# Sequence changes in an antibody Fv against an Armatimonadota ACT domain-containing protein

The target was an ACT domain-containing protein from Armatimonadota.

Target sequence: MTEITLPRRVVLLETDERAGLVAELTVVCAAEGISLEITTGSGHVLLTFAADDRTVERLRPGLESVPGVGRVRFYQVLPRRAPSVTPPF

Starting design, an antibody Fv: VH: EVQLVESGGGVVQPGGSLRLSCAASGFTFSDADSSWIRQAPGKGLEWVSGIFYGDRHKYYRDSVKGRFTISRDNSRKTLYLQMNSLRAEDTAVYYCARTDERIPDSDALAYWGQGTTVTVSS VL: DIVMTQTPLSLPVTPGEPASISCRSNQDNEELKRLFEVEWYLQKPGQSPRLLIYKASNRYSGVPDRFSGSGAGTDFTLRISRVEAEDVGVYYCMQSLLTPITFGQGTKVDIK

All structures, contacts and binding effects reported here were computed, and none was measured. Residues are numbered sequentially along each chain shown.

## 1. VL T99S

Judged against the parent (the best design so far, here the starting one), VL T99S was predicted to confer diminished binding to the target, and the parent was retained. T99, in CDR-L3, had hydrogen-bonded to target E14 through both its backbone and its side chain, and had also packed against it. The mutant was not placed reliably, so its own contacts could not be read. Serine keeps the hydroxyl but lacks threonine's methyl group, and that lost bulk may have mattered.

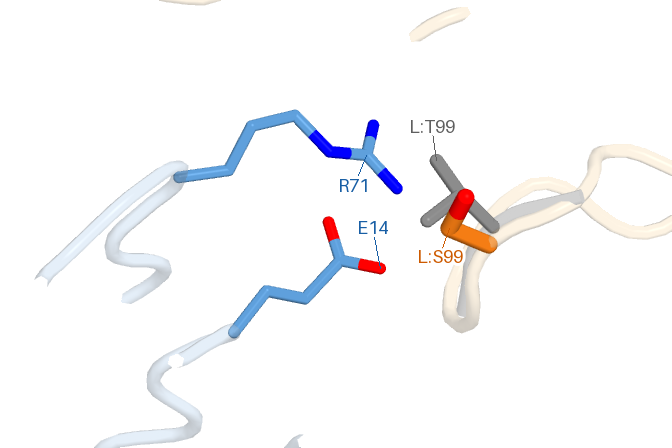
VL T99S laid onto the parent's pose, with the old side chain in gray, the new one in orange and target E14 and R71 in blue. The close-ups each come from a single predicted structure, whose polar contacts are dashed; the discussion ignores those that don't recur across predictions.

## 2. VH Y59H/D107Q

With VH Y59H/D107Q made, the binder was expected to bind the target about equally well; the parent stayed in place. In the parent, Y59 (CDR-H2) packed on target R71 and hydrogen-bonded to its backbone, while D107 (CDR-H3) formed salt bridges with target R71 and R73. The mutant adopted a different pose. H59 now met target Q76, and Q107 reached target L78, P79 and R80. These new polar and packing contacts may have offset the lost charge pairing.

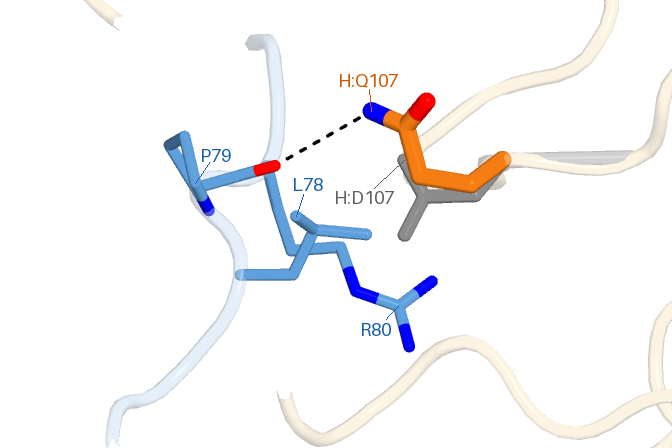
VH D107Q, with the old binder laid onto the new pose, near target L78, P79 and R80.

## 3. VH D107R with VL L32W

Relative to the parent, VH D107R with VL L32W weakened the predicted association with the target, and the mutant was set aside. D107 had paired with target R71 and R73, and L32, in CDR-L1, had packed on target L12 and L46. No dependable pose emerged for the mutant. Arginine at 107 would place positive charge beside two target arginines, a likely source of repulsion, but the larger tryptophan at 32 could also have contributed.

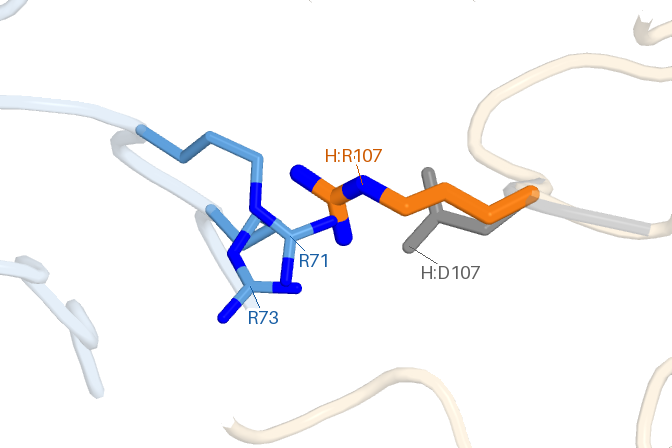
VH D107R laid onto the parent's pose, with target R71 and R73.

## 4. VL R34Y/L35R

The modelled effect of VL R34Y/L35R on binding, judged against the parent, was neutral, so the parent was kept. Both positions lie in CDR-L1. R34 had sat near target R80, a like charge, and L35 had packed on target V10 and Y75. The pose shifted in the mutant: Y34 made only slight contact with target F89, and R35 kept the packing on Y75 but not on V10. Relief of the like-charge contact may have balanced the lost hydrophobic packing.

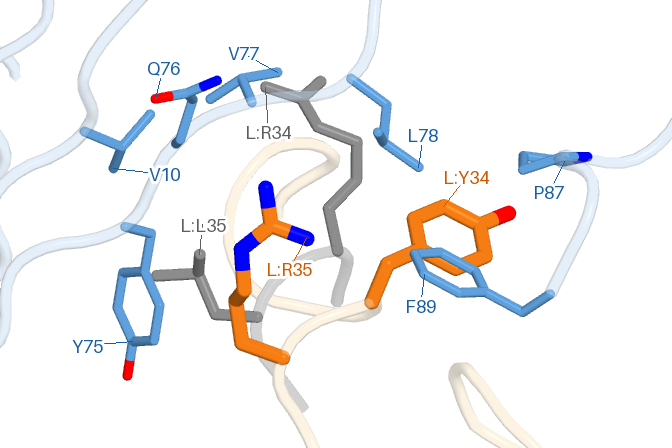
VL R34Y and L35R, with target V10, Y75, Q76, V77, L78, P87 and F89.

## 5. VL R34K

VL R34K was tried alone; binding to the target held steady, per model, and the parent did not change. R34 had no favorable partner in the parent, only the nearby positive charge of target R80. K34 made no lasting contact with the target. The replacement preserved the charge and gave up no useful interaction, which fits the neutral prediction.

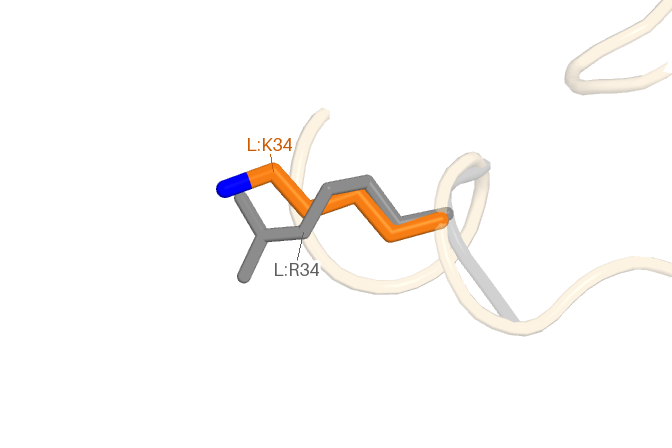
VL R34K, with the old binder laid onto the new pose and no target residue close enough to be drawn.

## 6. VL S96E

Given VL S96E, the binder was predicted to bind the target better, and this mutant became the parent. S96, in CDR-L3, had used its backbone to hydrogen-bond with target R71 and R73; E96 kept only the bond to R71. Elsewhere, VH D33 gained a salt bridge with target R73, VH H57 a hydrogen bond to the backbone of target V69, and VH D105 packing on R73. VL L97 lost its backbone bond to R73. A negative charge near the target's arginines probably helped, although E96 itself showed no salt bridge.

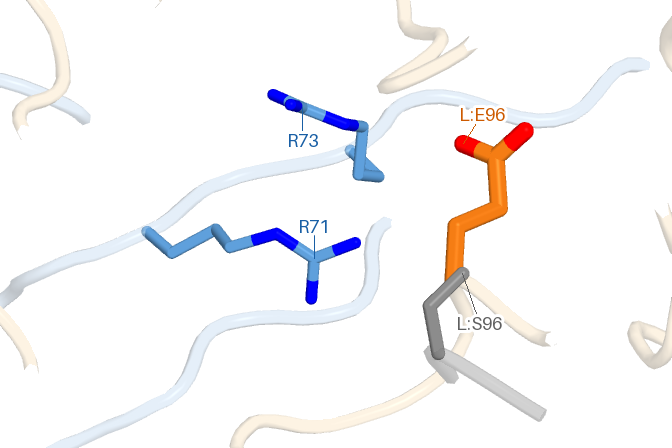
VL S96E, with target R71 and R73.

## 7. VH R56L with VL L98I

Judged against the new parent, VH R56L with VL L98I was predicted to confer greatly diminished binding to the target, and was not carried forward. R56 (CDR-H2) had hydrogen-bonded to the backbone of target E64, and L98 (CDR-L3) had packed on target L12 and E14. The mutant's placement was too uncertain to show what replaced these contacts. Leucine cannot supply arginine's charge or polar contact, while isoleucine changes the side chain's shape at 98. The two effects could not be separated.

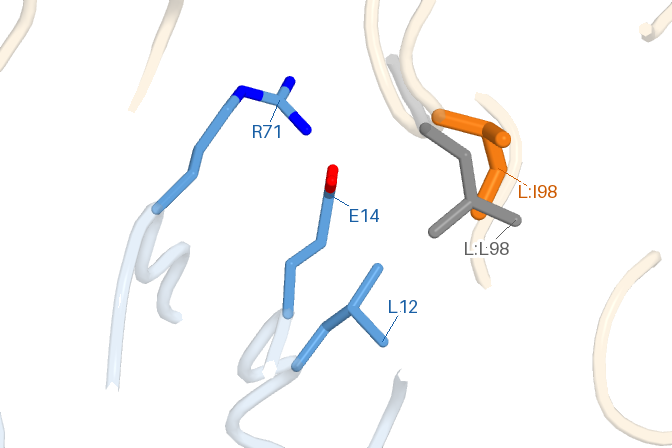
VL L98I laid onto the parent's pose, with target L12, E14 and R71.

## 8. VL L35H/L97P

With VL L35H/L97P made, the binder was expected to bind the target far worse, and the parent stood. L35 had packed on target V10 and Y75. L97 (CDR-L3) had packed on target L12 while its backbone hydrogen-bonded to R71. The mutant had no trustworthy pose. Histidine is more polar than leucine, and proline constrains the backbone, so either replacement could have done the damage.

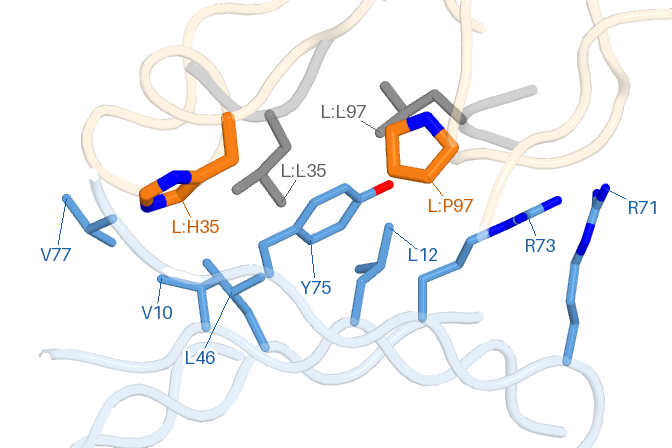
VL L35H and L97P, with target V10, L12, L46, R71, R73, Y75 and V77.

## 9. VL T99S in the E96 background

Relative to the parent, which now carried VL E96, VL T99S greatly weakened the predicted association with the target; the parent was retained. T99 again contributed backbone and side-chain hydrogen bonds to target E14, plus packing. As before, the mutant could not be placed with confidence. The missing methyl group remains the plainest candidate explanation, since serine could in principle still hydrogen-bond.

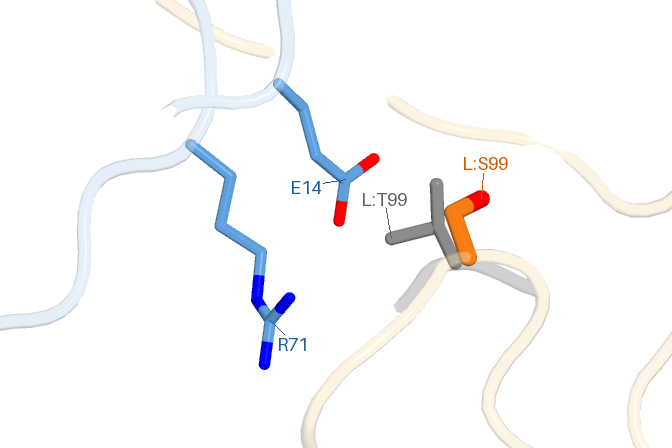
VL T99S laid onto the parent's pose, with target E14 and R71.

## 10. VH D105E

The modelled effect of VH D105E on binding, judged against the parent, was neutral, and the parent remained. D105, in CDR-H3, formed a salt bridge with target R60, packed on target R73 and F74, and hydrogen-bonded to the backbone of F74. E105 kept the salt bridge, the hydrogen bond and the packing on F74, losing only the packing on R73. Conserving the negative charge probably explains the tolerance.

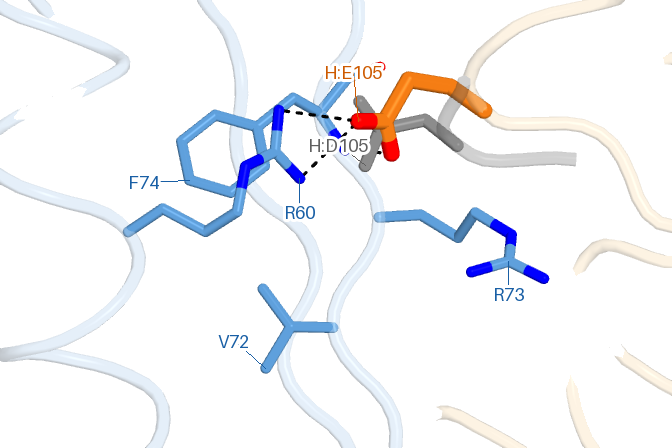
VH D105E, with target R60, V72, R73 and F74.

## 11. VL E31R/R34W

VL E31R/R34W was tried; binding to the target rose, per model, and the mutant became the parent. E31 (CDR-L1) had only packed on target L46. R31 kept that packing, added packing on target F89 and formed a salt bridge with target E37. R34 had lacked a steady contact, whereas W34 packed on target V85, P87, P88 and F89. VL L35 also gained packing on F89. Opposite charge at 31 and a broad aromatic surface at 34 both suit their new neighbors, but the pair was not separated here.

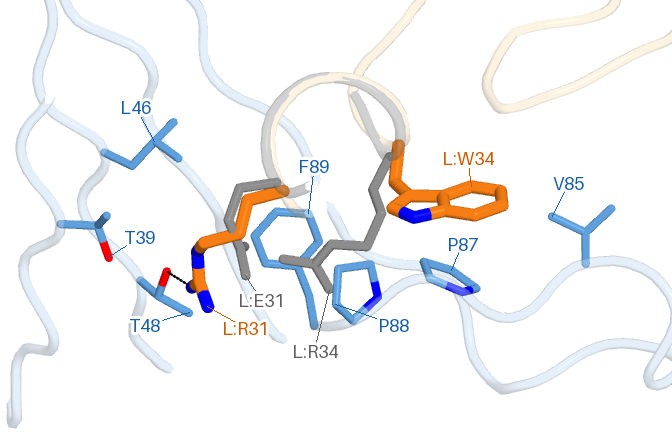
VL E31R and R34W, with target T39, L46, T48, V85, P87, P88 and F89.

## 12. VH D33K

Given VH D33K, the binder was predicted to bind the target worse, and the parent was kept. D33, in CDR-H1, had formed a salt bridge with target R73; K33 made only marginal contact with target V72. VL E96 gained a salt bridge and a backbone hydrogen bond to R73, but VH D107 lost its bridge to R73 and VH D105 its hydrogen bond to the backbone of F74. Positive charge in an arginine-rich area is the likely problem.

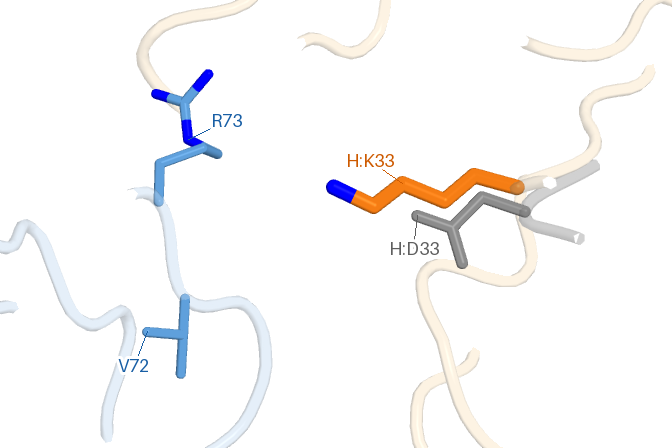
VH D33K, with target V72 and R73.

## 13. VH F52Q with VL L32V

Judged against the parent, VH F52Q with VL L32V was predicted to confer no clear change in binding to the target, and was not adopted. F52 (CDR-H2) had packed on target R71, while Q52 only grazed target G70, R71 and V72. L32 had packed on target H44 and L46; V32 kept L46 alone. VH R56 gained packing on target E64, while VH Y53 lost its packing there and VL R31 its packing on L46 and F89. V32 remained hydrophobic, which may have limited the cost.

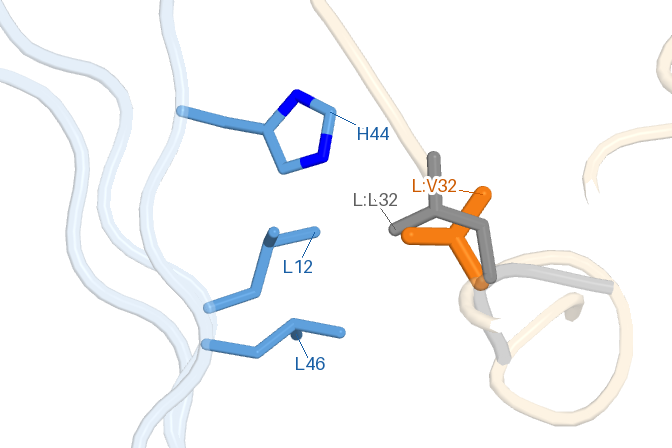
VL L32V, with target L12, H44 and L46.

## 14. VH Y53V

With VH Y53V made, the binder was expected to bind the target about equally well, and the parent stayed. Y53 (CDR-H2) had hydrogen-bonded to target E64 and to the backbone of target V72, and packed on both residues. V53 retained only the packing on E64. Valine has no side-chain hydroxyl, so the lost bonds make sense, but the contacts do not explain why the prediction was unmoved.

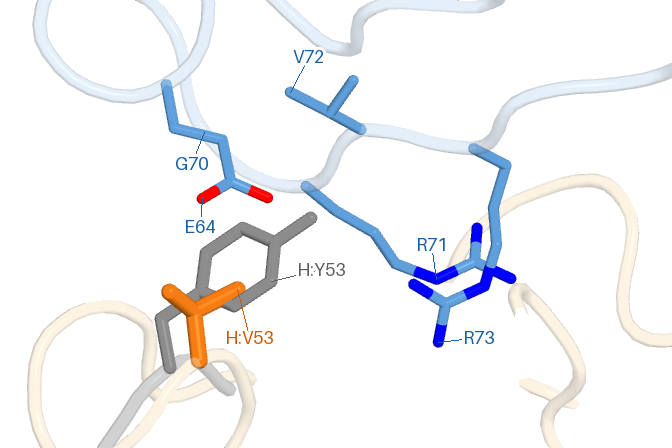
VH Y53V, with target E64, G70, R71, V72 and R73.

## 15. VL R31I

Relative to the parent, VL R31I greatly weakened the predicted association with the target, and the parent was retained. R31 had bridged to target E37 and packed on target L46 and F89. The mutant gave no reliable pose. Isoleucine can offer hydrophobic contact but no charge to pair with E37, and that loss probably weighed most.

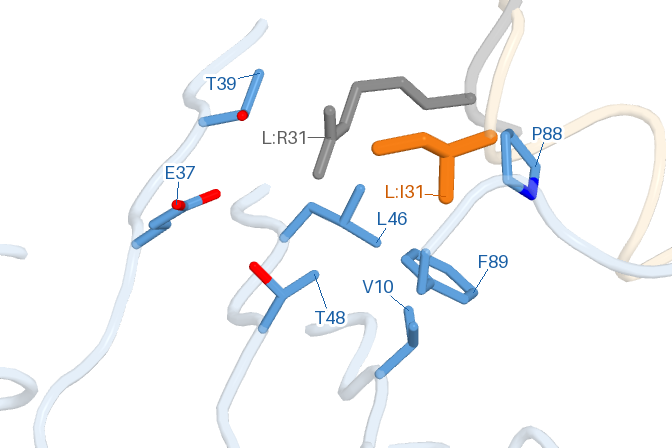
VL R31I, with target V10, E37, T39, L46, T48, P88 and F89.

## 16. VH D107N

The modelled effect of VH D107N on binding, judged against the parent, was a reduction, so the mutant was dropped. D107 had formed salt bridges with target R71 and R73; N107 had little more than glancing contact with R71. VL E96 and L97 gained backbone hydrogen bonds to R73, but VH D33 lost its bridge to R73 and VH D105 its contacts with F74. Asparagine is close to aspartate in size but uncharged, which points to the charge.

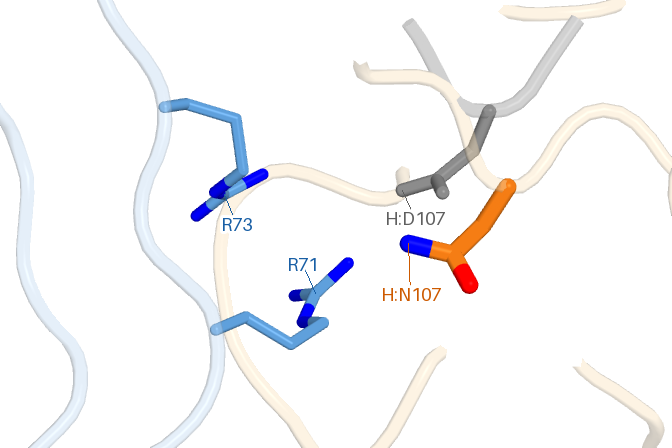
VH D107N, with target R71 and R73.

## 17. VH S34M

VH S34M was tried; binding to the target rose, per model, and the mutant became the parent. Position 34, in CDR-H1, made no steady target contact either before or after the replacement. The one recorded gain was packing of VL T99 on target R71. An indirect effect of the larger, hydrophobic methionine is possible, but the contacts do not establish one.

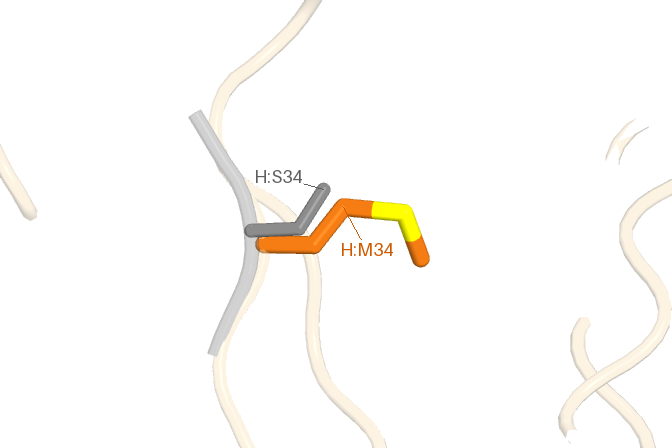
VH S34M, with no target residue close enough to be drawn.

## 18. VL F36L/E96D

Given VL F36L/E96D, the binder was predicted to bind the target better, and the mutant was carried forward. Position 36 (CDR-L1) had no steady target contact as either residue. At 96, aspartate kept both the negative charge and the backbone hydrogen bond to target R71. The contacts therefore do not account for the gain, nor show which replacement produced it.

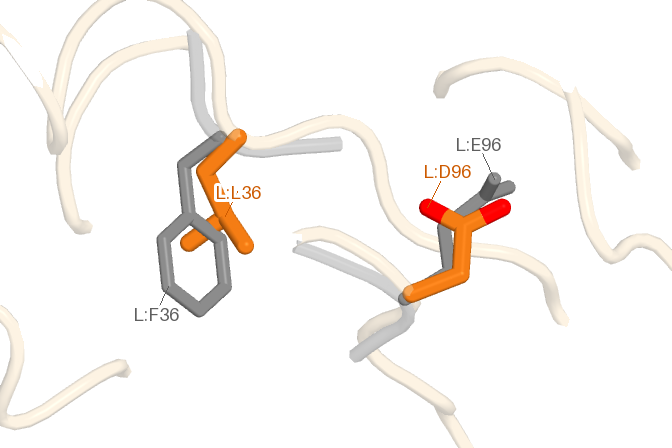
VL F36L and E96D, with no target residue close enough to be drawn.

## Final design

The last mutant was the best overall, and was predicted to bind far better than the starting design. It carried VH S34M and VL E31R, R34W, F36L and S96D.

Final design: VH: EVQLVESGGGVVQPGGSLRLSCAASGFTFSDADMSWIRQAPGKGLEWVSGIFYGDRHKYYRDSVKGRFTISRDNSRKTLYLQMNSLRAEDTAVYYCARTDERIPDSDALAYWGQGTTVTVSS VL: DIVMTQTPLSLPVTPGEPASISCRSNQDNERLKWLLEVEWYLQKPGQSPRLLIYKASNRYSGVPDRFSGSGAGTDFTLRISRVEAEDVGVYYCMQDLLTPITFGQGTKVDIK

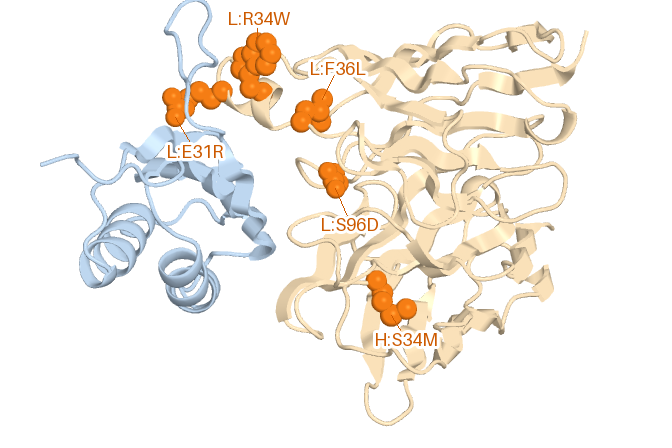
The whole final complex, with the target in pale blue, the binder in pale orange and the side chains that differ from the start as orange spheres.

## What this target wants from a binder

The predictions favor negative charge facing target R60, R71 and R73. VH D33 and D107 are best left acidic: lysine at 33 and asparagine at 107 were each predicted to be worse. Glutamine at 107 was neutral only alongside Y59H and in another pose. At VH 105, aspartate and glutamate served equally. An acid at VL 96 also appears favorable; glutamate improved on serine, but aspartate's further gain came together with F36L.

Around target E37 and F89, the predictions favor arginine at VL 31, where isoleucine was far worse, and tryptophan at VL 34, although its benefit was seen only together with E31R. VL T99, beside target E14, should stay threonine, since serine failed in both backgrounds.

Hydrophobic residues at VL 32, 35, 97 and 98 line the contact with target L12, L46 and Y75. Caution is sensible there, but changes at these positions were tested only in pairs. VH R56, next to target E64, carries the same doubt. VH Y53 tolerated valine, and VH F52 tolerated glutamine alongside VL L32V.

The main things to avoid are positive charge facing the target's arginines and the loss of VL R31 or T99.